We started with an antibody Fv modelled against a largely helical patch on its target, tRNA 2-thiouridine synthesizing protein B from Tolumonas.

The target sequence: MLHVISSSPFAQTTLQNCLEFMQSDDQLVLVQDAVIATAVDKWSSILGNREVYVLHEDLQARALKAKVGKIITMEGYVDLVVTYGSPLCW

The starting design: VH: EVQLVESGGGLIQPGGSLRLSCVVSGFIISSAFVSWIRQAPGKGLEWVSVIDPDGKTYYADSVKGRFTISRDSSQNTLYLQMNSLRAEDTAVYYCARSSSRYPAWGQGTLVTVSS VL: DIQMTQSPSPLSASVGDRVTITCQASQDIHDHVNWYQQKPGKAPKLLIHDASILKAGVPSRFSGSGSGTDFTFTISSLQPEDIATYYCQQHLYYPRTFGGGTKVEIK

Co-folded model of the target and the binder:
Amino acid sequence: MLHVISSSPFAQTTLQNCLEFMQSDDQLVLVQDAVIATAVDKWSSILGNREVYVLHEDLQARALKAKVGKIITMEGYVDLVVTYGSPLCW
Amino acid sequence: EVQLVESGGGLIQPGGSLRLSCVVSGFIISSAFVSWIRQAPGKGLEWVSVIDPDGKTYYADSVKGRFTISRDSSQNTLYLQMNSLRAEDTAVYYCARSSSRYPAWGQGTLVTVSS
Amino acid sequence: DIQMTQSPSPLSASVGDRVTITCQASQDIHDHVNWYQQKPGKAPKLLIHDASILKAGVPSRFSGSGSGTDFTFTISSLQPEDIATYYCQQHLYYPRTFGGGTKVEIK
């Protein structure tokens, strides 16, 4: 299953709730304000060994550099939806 | 089955205008990134333009201000309006679904810009 | 704009040879490189996406590697049907850009 988080983990609990809910073969995509989770030490450690996708466009718009995660574009996000089906958006 | 079929190529004089069409099937055009890529005879591939699912457009600098990408979702068709054509615009123009994993290309349509 | 410098061009090799083509990006593009094969009169065909992932149905003699700025495409044992022009393409930034192409010929 594909999970999409758009809110900052500093503003909402949605990322934490999603991580507690996800199964091991689920996929996680961080977009919009959620991309900060890949760029700060606290959340980079929590995301750790998990395969996490992070939207390039949203990192650039916020002048952030990801410490963890696989960088994808909007084209790459569309590819994930094709591969894994309609996302569960938090 | 994904298919993209280009049309509208031909011979045109410099300064002229031409509109290319690309009818797609096997996917909904408004759900994808769809683009034009061109290849001058005997030369390499050059990306020209893309329209994203939200309708946002991007252009190569070489065509910006002269070419306009658009789509008609009811006909599942992509367009390229080409104005102020130059000899260096001579190429085979491919319509493509832009994707890292699932690209699809048409067969191309030839545009020749010559006196 | 991201420059993609592809080498060699052209390339001659014998059937059975190992063929190596390289692309260098002008800035970090992570793994956002695709490799295409194009035969005369045909549209390009995707072989490898995201630097190293072989598209389903593509023979295993094709491979890719690299990240950051330096990327390598390899044919482990050249076959007659592999005569084509090969292109790298970056897909991280707009405009999308291609390498100049490598025409592979049989000696």

With residues numbered sequentially along each chain, here is how it sat. Heavy-chain F33 lay against target M74, E75 and V78, while heavy-chain residues 99 to 102, in CDR-H3, gathered around target D79. Light-chain CDR-L1 met target K70 and I71 on a strand, and CDR-L3 reached target H56 and E75. Every structure here, and every gain, loss or tie, was computed rather than measured. Each step began from the best design so far, which I'll call the parent sequence.

The first step paired heavy-chain F33W with light-chain R96Y. The phenylalanine had rested on target M74, E75 and V78, and the arginine had formed a salt bridge with that same E75. The variant came out far behind in the prediction. It could not be placed reliably on the target, so crowding by tryptophan and loss of the charge pair are only possible explanations.

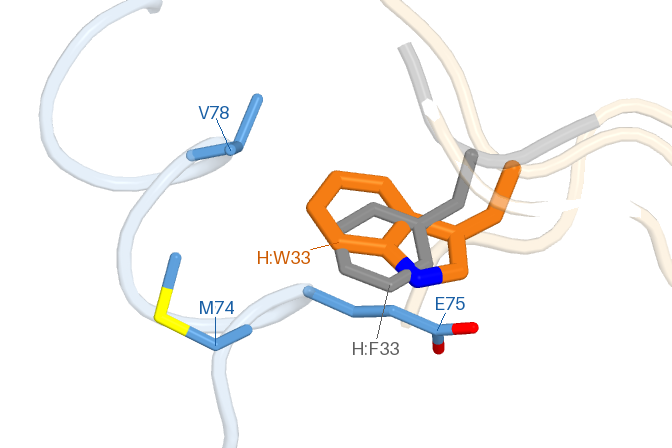
Heavy-chain F33W beside target M74, E75 and V78, with the old side chain in gray, the new in orange and the target's residues in blue. Here and below, any dashes link polar atoms that lie close in one sampled model; some don't hold up in repeat predictions, and the text doesn't count them.

Next came light-chain Y94K and R96K, replacing a hydrogen bond and a salt bridge to target E75. Predicted binding was essentially unchanged, and the parent sequence stayed. Light-chain K94 made no lasting contact, but K96 kept the salt bridge, and heavy-chain S98 gained a hydrogen bond to target E75. Lysine could apparently supply the positive charge in place of arginine.

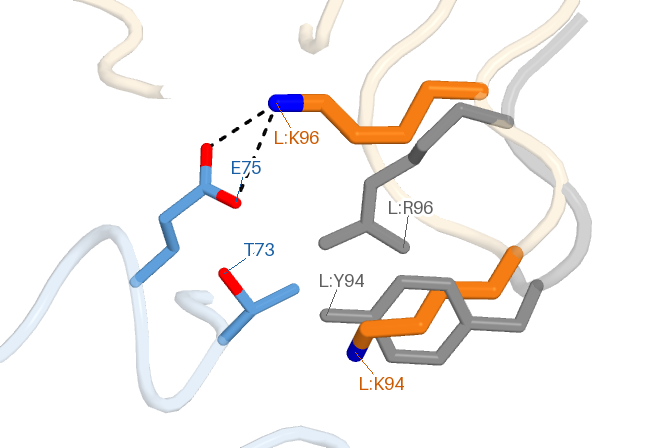
Light-chain Y94K and R96K with target T73 and E75.

Heavy-chain F33G then removed the ring lying on target M74, E75 and V78, while light-chain H30Y changed a residue touching target I71. Together they were predicted to weaken binding greatly, and no dependable arrangement of the complex emerged. Glycine would leave the target's methionine and valine uncovered, although the tyrosine may have contributed too.

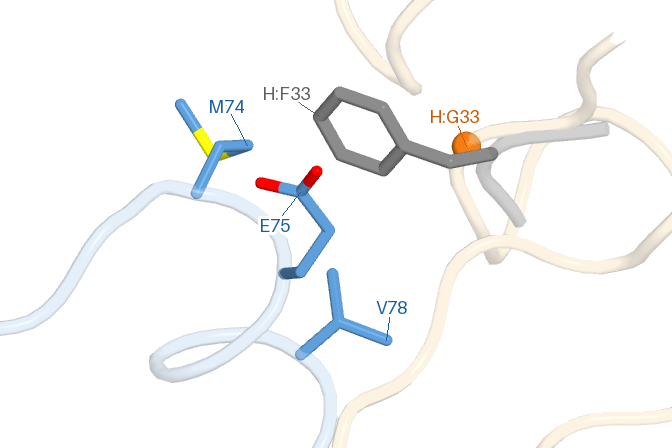
Heavy-chain F33G with target M74, E75 and V78.

In CDR-H3, heavy-chain S100M and R101F changed residues that both made backbone hydrogen bonds to target D79. The result was roughly a tie in the prediction, and neither mutation was kept. Those bonds survived, the methionine reached target K70, I72 and G76, and light-chain D50 gained a salt bridge to target K70. Perhaps offsetting this, the serine's side-chain bond to target D79 disappeared, and heavy-chain Y102 lost contact with target V82.

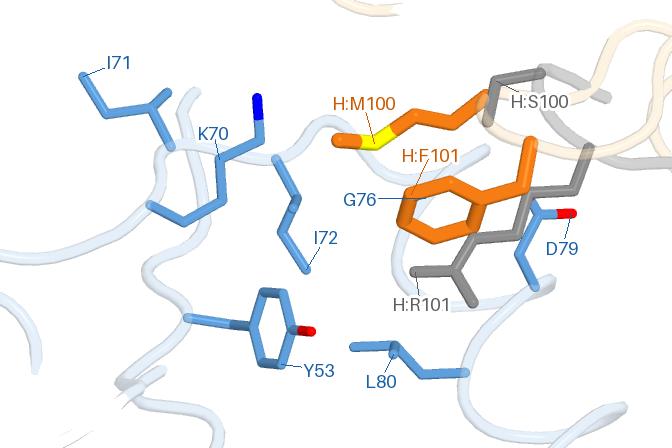
Heavy-chain S100M and R101F among target residues including K70, I72, G76 and D79.

What about heavy-chain R101N with light-chain Y93K? The arginine had lain against target D79, and the tyrosine against target H56. This pair came out behind in the prediction. Asparagine preserved the contacts with target D79, but lysine only grazed target H56 and Q60. Poorer packing at either mutated position could have been responsible.

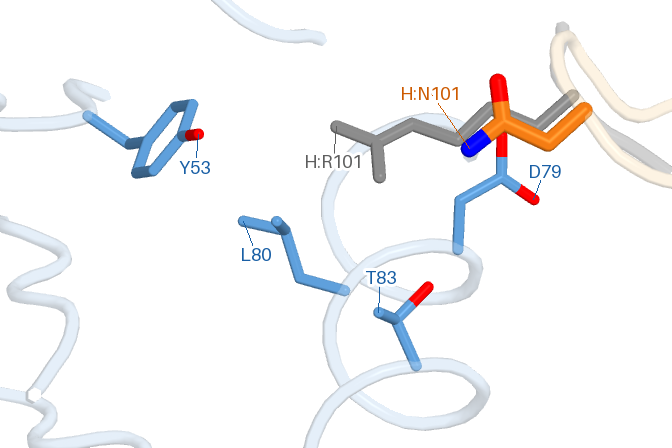
Heavy-chain R101N with target Y53, D79, L80 and T83.

The following step combined heavy-chain Y102H with light-chain H32R. The tyrosine had covered target D79 and V82 and hydrogen-bonded to T83; the histidine had touched target I71 and bonded to its backbone. Binding was predicted to weaken. Heavy-chain H102 scarcely reached target T83, and heavy-chain R101 traded its backbone bond to target D79 for a bond to target Y53. Light-chain R32 kept the backbone bond but sat near target K70, where like charges probably repelled.

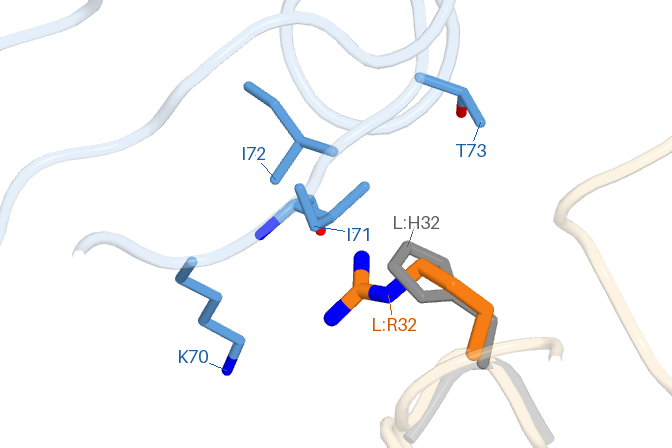
Light-chain H32R with target K70, I71, I72 and T73.

Light-chain H32L replaced that same histidine on target I71, this time alongside heavy-chain S31R, at a serine that only brushed target V78. The variant came out ahead in the prediction and became the parent sequence. Leucine stayed on target I71 without the hydrogen bond, and light-chain D50 gained packing and a salt bridge with target K70. The new arginine still only brushed target V78, and heavy-chain S100 lost its side-chain bond to target D79. A nonpolar partner for the target's isoleucine is a plausible benefit, though neither mutation was tested alone.

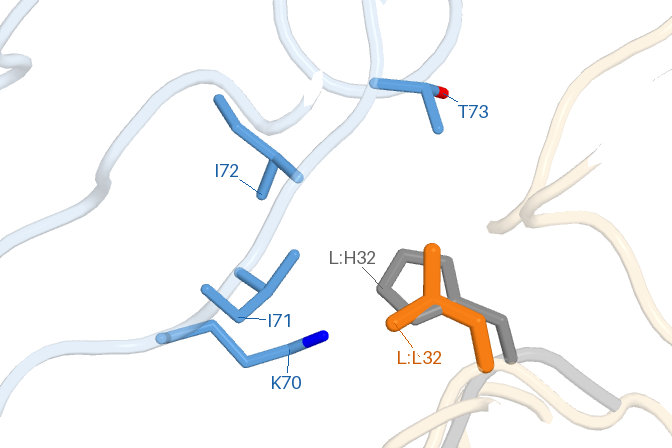
Light-chain H32L with target K70, I71, I72 and T73.

From there came heavy-chain S98D and light-chain Y94L. The serine had lightly touched target E75, and the tyrosine had hydrogen-bonded to it. The mutations were predicted to weaken binding sharply, leaving no trustworthy model of the contacts. Since the tyrosine's bond had been dispensable earlier, I suspect the negative charge introduced beside the target's glutamate.

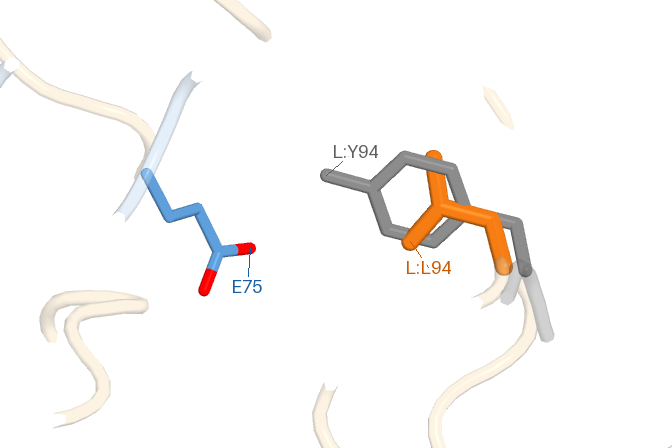
Light-chain Y94L near target E75, with the variant laid onto the earlier design's pose.

Light-chain L92N and R96N put asparagines in place of the leucine on target H56 and the arginine paired with target E75. This design fell far behind in the prediction, and its position on the target was uncertain. A short, neutral asparagine cannot form a salt bridge, which may explain the loss, along with the removal of leucine's packing surface.

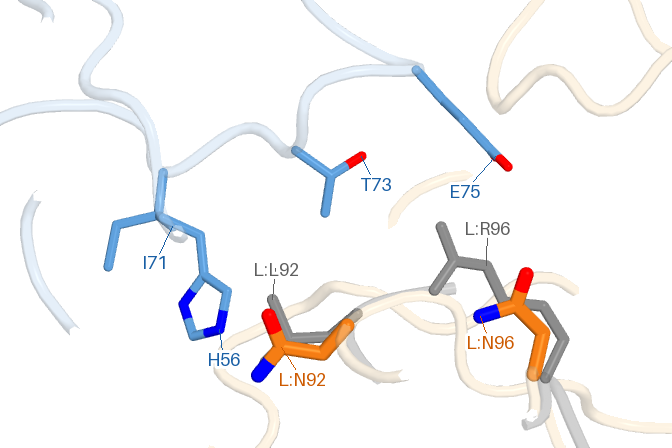
Light-chain L92N and R96N with target H56, I71, T73 and E75.

Then heavy-chain Y102R replaced the ring contacting target D79, V82 and T83, and light-chain H30G removed a side chain from target I71. A large weakening of binding was predicted. Arginine merely skimmed target V82 and T83, glycine made no stable contact, and neighbouring heavy-chain R101 lost its hold on target D79. The tyrosine may therefore have helped to position the loop around it.

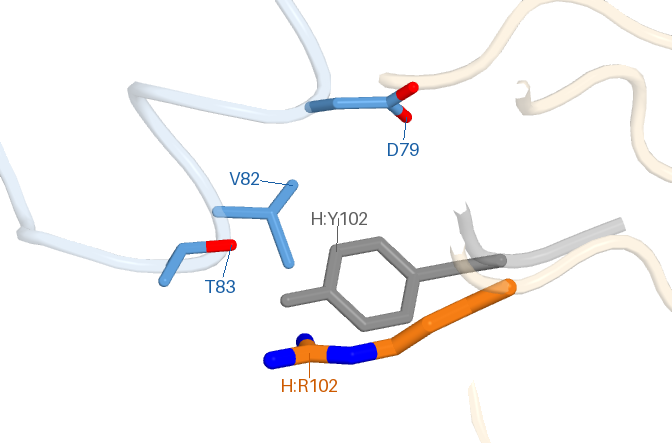
Heavy-chain Y102R with target D79, V82 and T83.

Heavy-chain F33Y added a hydroxyl to the ring on target M74, E75 and V78, while light-chain Y93L replaced the ring on target H56. The prediction put this about level with the parent sequence, which was retained. The new tyrosine kept phenylalanine's contacts, suggesting room for the hydroxyl, whereas the new leucine hardly met target H56. Elsewhere, heavy-chain S100 regained its side-chain bond to target D79, and light-chain L32 slipped off target I71.

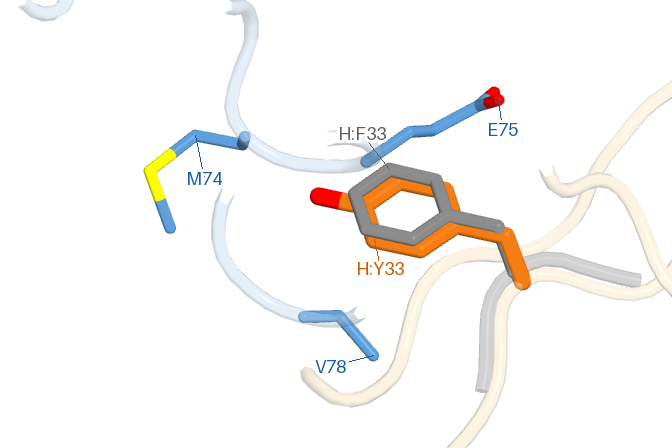
Heavy-chain F33Y with target M74, E75 and V78.

Now consider heavy-chain R101S with light-chain L32D. In this parent sequence, the arginine hydrogen-bonded to target Y53 as well as contacting D79, and the leucine lay on target I71. The variant came out far behind in the prediction, with no reliable placement. Aspartate is a poor chemical match for isoleucine, and serine offers little packing surface, so either could have hurt.

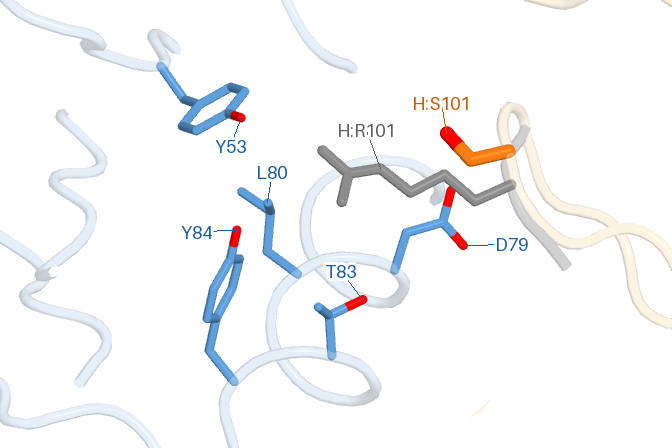
Heavy-chain R101S with target Y53, D79, L80, T83 and Y84.

Heavy-chain F33S and R101A shortened both the residue on target M74, E75 and V78 and the one on target Y53 and D79. They were predicted to weaken binding severely. Neither new residue held a contact, and the antibody shifted, with light-chain D50 losing its packing on target K70 and light-chain Y94 its bond to target E75. The larger side chains had probably helped to seat the whole Fv.

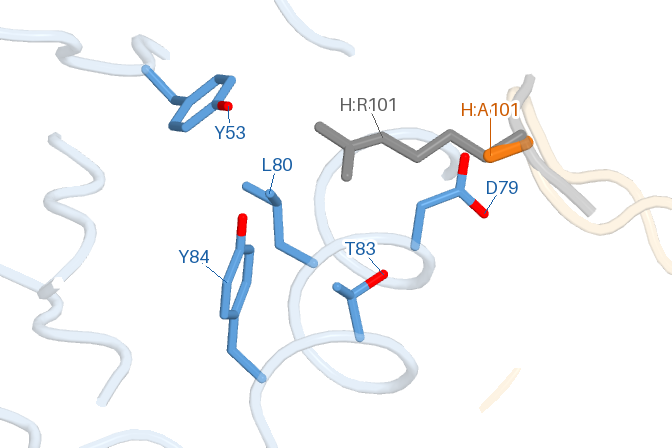
Heavy-chain R101A with target Y53, D79, L80, T83 and Y84.

Another step brought light-chain L32I, at the contact with target I71, and light-chain I53T, at a position with no consistent target contact. The prediction placed the pair behind the parent sequence. The new isoleucine still met target I71, but light-chain Y94 lost its bond to target E75. These contacts do not clearly explain the decline.

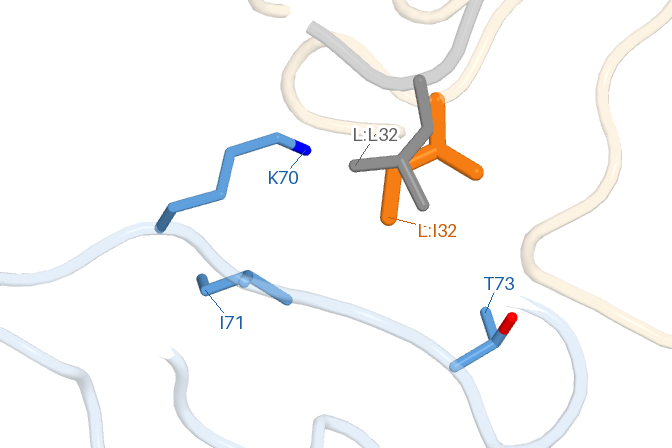
Light-chain L32I with target K70, I71 and T73.

Heavy-chain F33R and light-chain Y93Q exchanged aromatic rings for polar side chains, the first at target M74, E75 and V78, the second at target H56. Binding was predicted to weaken greatly, and the complex could not be modelled with confidence. Despite the nearby glutamate, arginine was probably a poor substitute for a ring on methionine and valine.

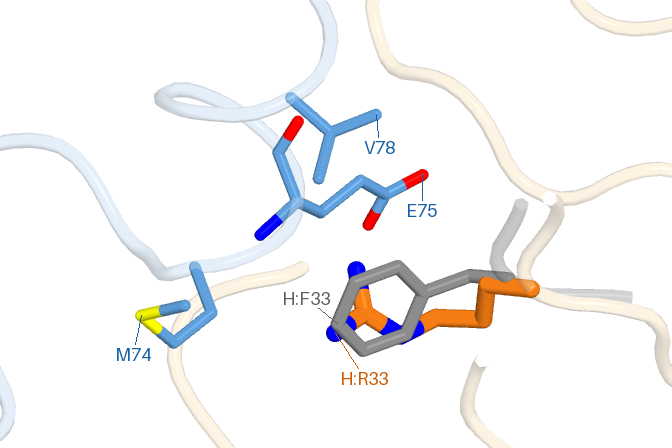
Heavy-chain F33R with target M74, E75 and V78.

Back in CDR-H3, heavy-chain S99R replaced a serine hydrogen-bonded to target D79, and heavy-chain Y102Q replaced the tyrosine on target D79, V82 and T83. This design came out behind in the prediction. Arginine formed a salt bridge with target D79 and leaned on V82, but glutamine made only glancing contact with that aspartate. The new charge pair apparently did not make up for the missing ring.

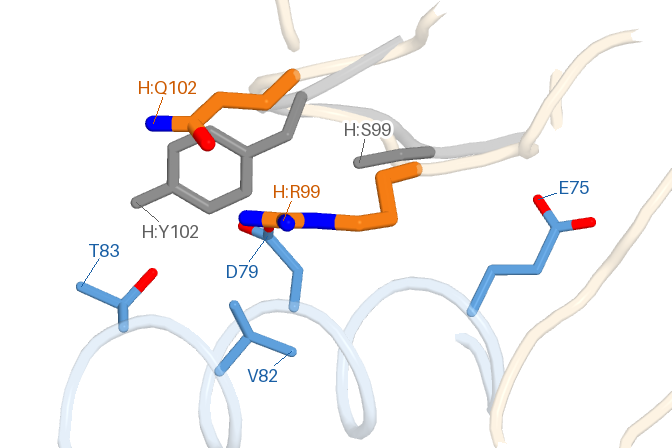
Heavy-chain S99R and Y102Q with target E75, D79, V82 and T83.

Heavy-chain D52S and R101L came next. The aspartate had no persistent target contact, while the arginine had engaged target Y53 and D79. These mutations were predicted to strengthen binding, and both entered the parent sequence. Leucine kept the packing and backbone bond at target D79, without the bond to Y53, and serine stayed out of steady contact. With no new contact to explain the gain, a better nonpolar fit and the removal of a negative charge facing an acidic patch both remain conjectures.

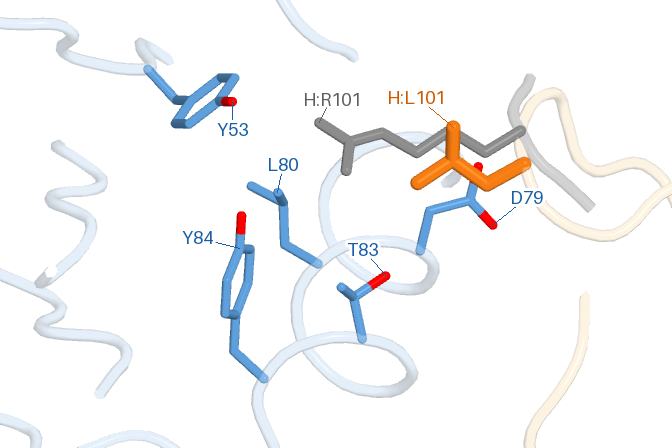
Heavy-chain R101L with target Y53, D79, L80, T83 and Y84.

On that background, heavy-chain F33Y was paired with heavy-chain S98H, changing the ring on target M74, E75 and V78 and the serine at the edge of target E75. The variant came out behind in the prediction and was dropped. Contacts at both positions were much as before, so they offer no explanation. The earlier tolerance of this tyrosine casts suspicion on the histidine, although the backgrounds differed.

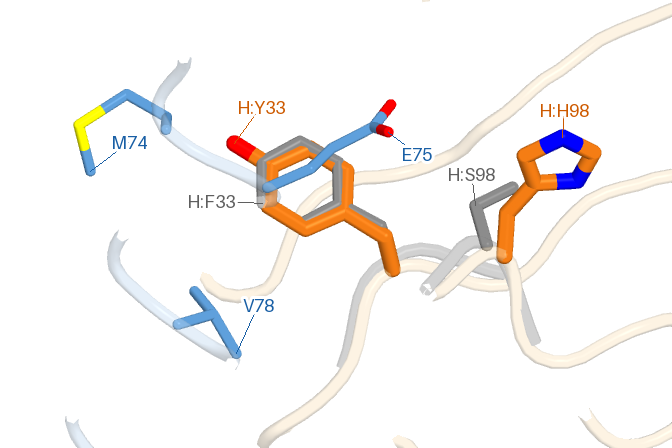
Heavy-chain F33Y and S98H with target M74, E75 and V78.

The best design overall thus carried heavy-chain S31R, D52S and R101L with light-chain H32L. It came out far ahead of the starting design in the prediction, with a confidently modelled interface.

Its sequence: VH: EVQLVESGGGLIQPGGSLRLSCVVSGFIISRAFVSWIRQAPGKGLEWVSVISPDGKTYYADSVKGRFTISRDSSQNTLYLQMNSLRAEDTAVYYCARSSSLYPAWGQGTLVTVSS VL: DIQMTQSPSPLSASVGDRVTITCQASQDIHDLVNWYQQKPGKAPKLLIHDASILKAGVPSRFSGSGSGTDFTFTISSLQPEDIATYYCQQHLYYPRTFGGGTKVEIK

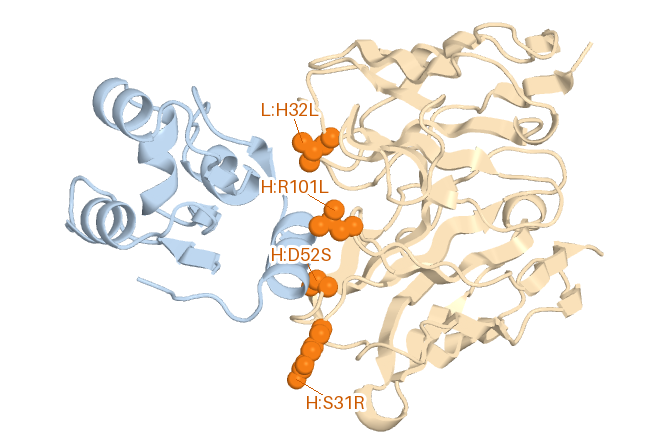
The whole final complex, with the target in pale blue, the binder in pale orange and side chains that differ from the start as orange spheres.

So what does this target want from a binder? Mutations always came in pairs, so the lessons for single positions are inferences. On target M74, E75 and V78, the predictions favored phenylalanine at heavy-chain 33, with tyrosine tolerated in one pairing. Opposite target E75, they favored a positive charge at light-chain 96, either arginine or lysine. Around target D79, they favored backbone hydrogen bonds from heavy-chain 100 and 101, a sizeable side chain such as leucine at 101, and tyrosine at 102 reaching target V82 and T83. Along the strand, the preferred arrangement put light-chain H30 and L32 on target I71, with light-chain D31 and D50 paired to target K70.

The predictions went against designs with a tiny, charged or oversized residue at heavy-chain 33, a small one at heavy-chain 101, a replacement for heavy-chain Y102, or a neutral residue at light-chain 96. They also disfavored those with either charge at light-chain 32, or with aspartate or histidine at heavy-chain 98. Extra contacts alone did not ensure a gain, and the designs that came out ahead in the prediction all kept the aromatic packing and the salt bridge to target E75.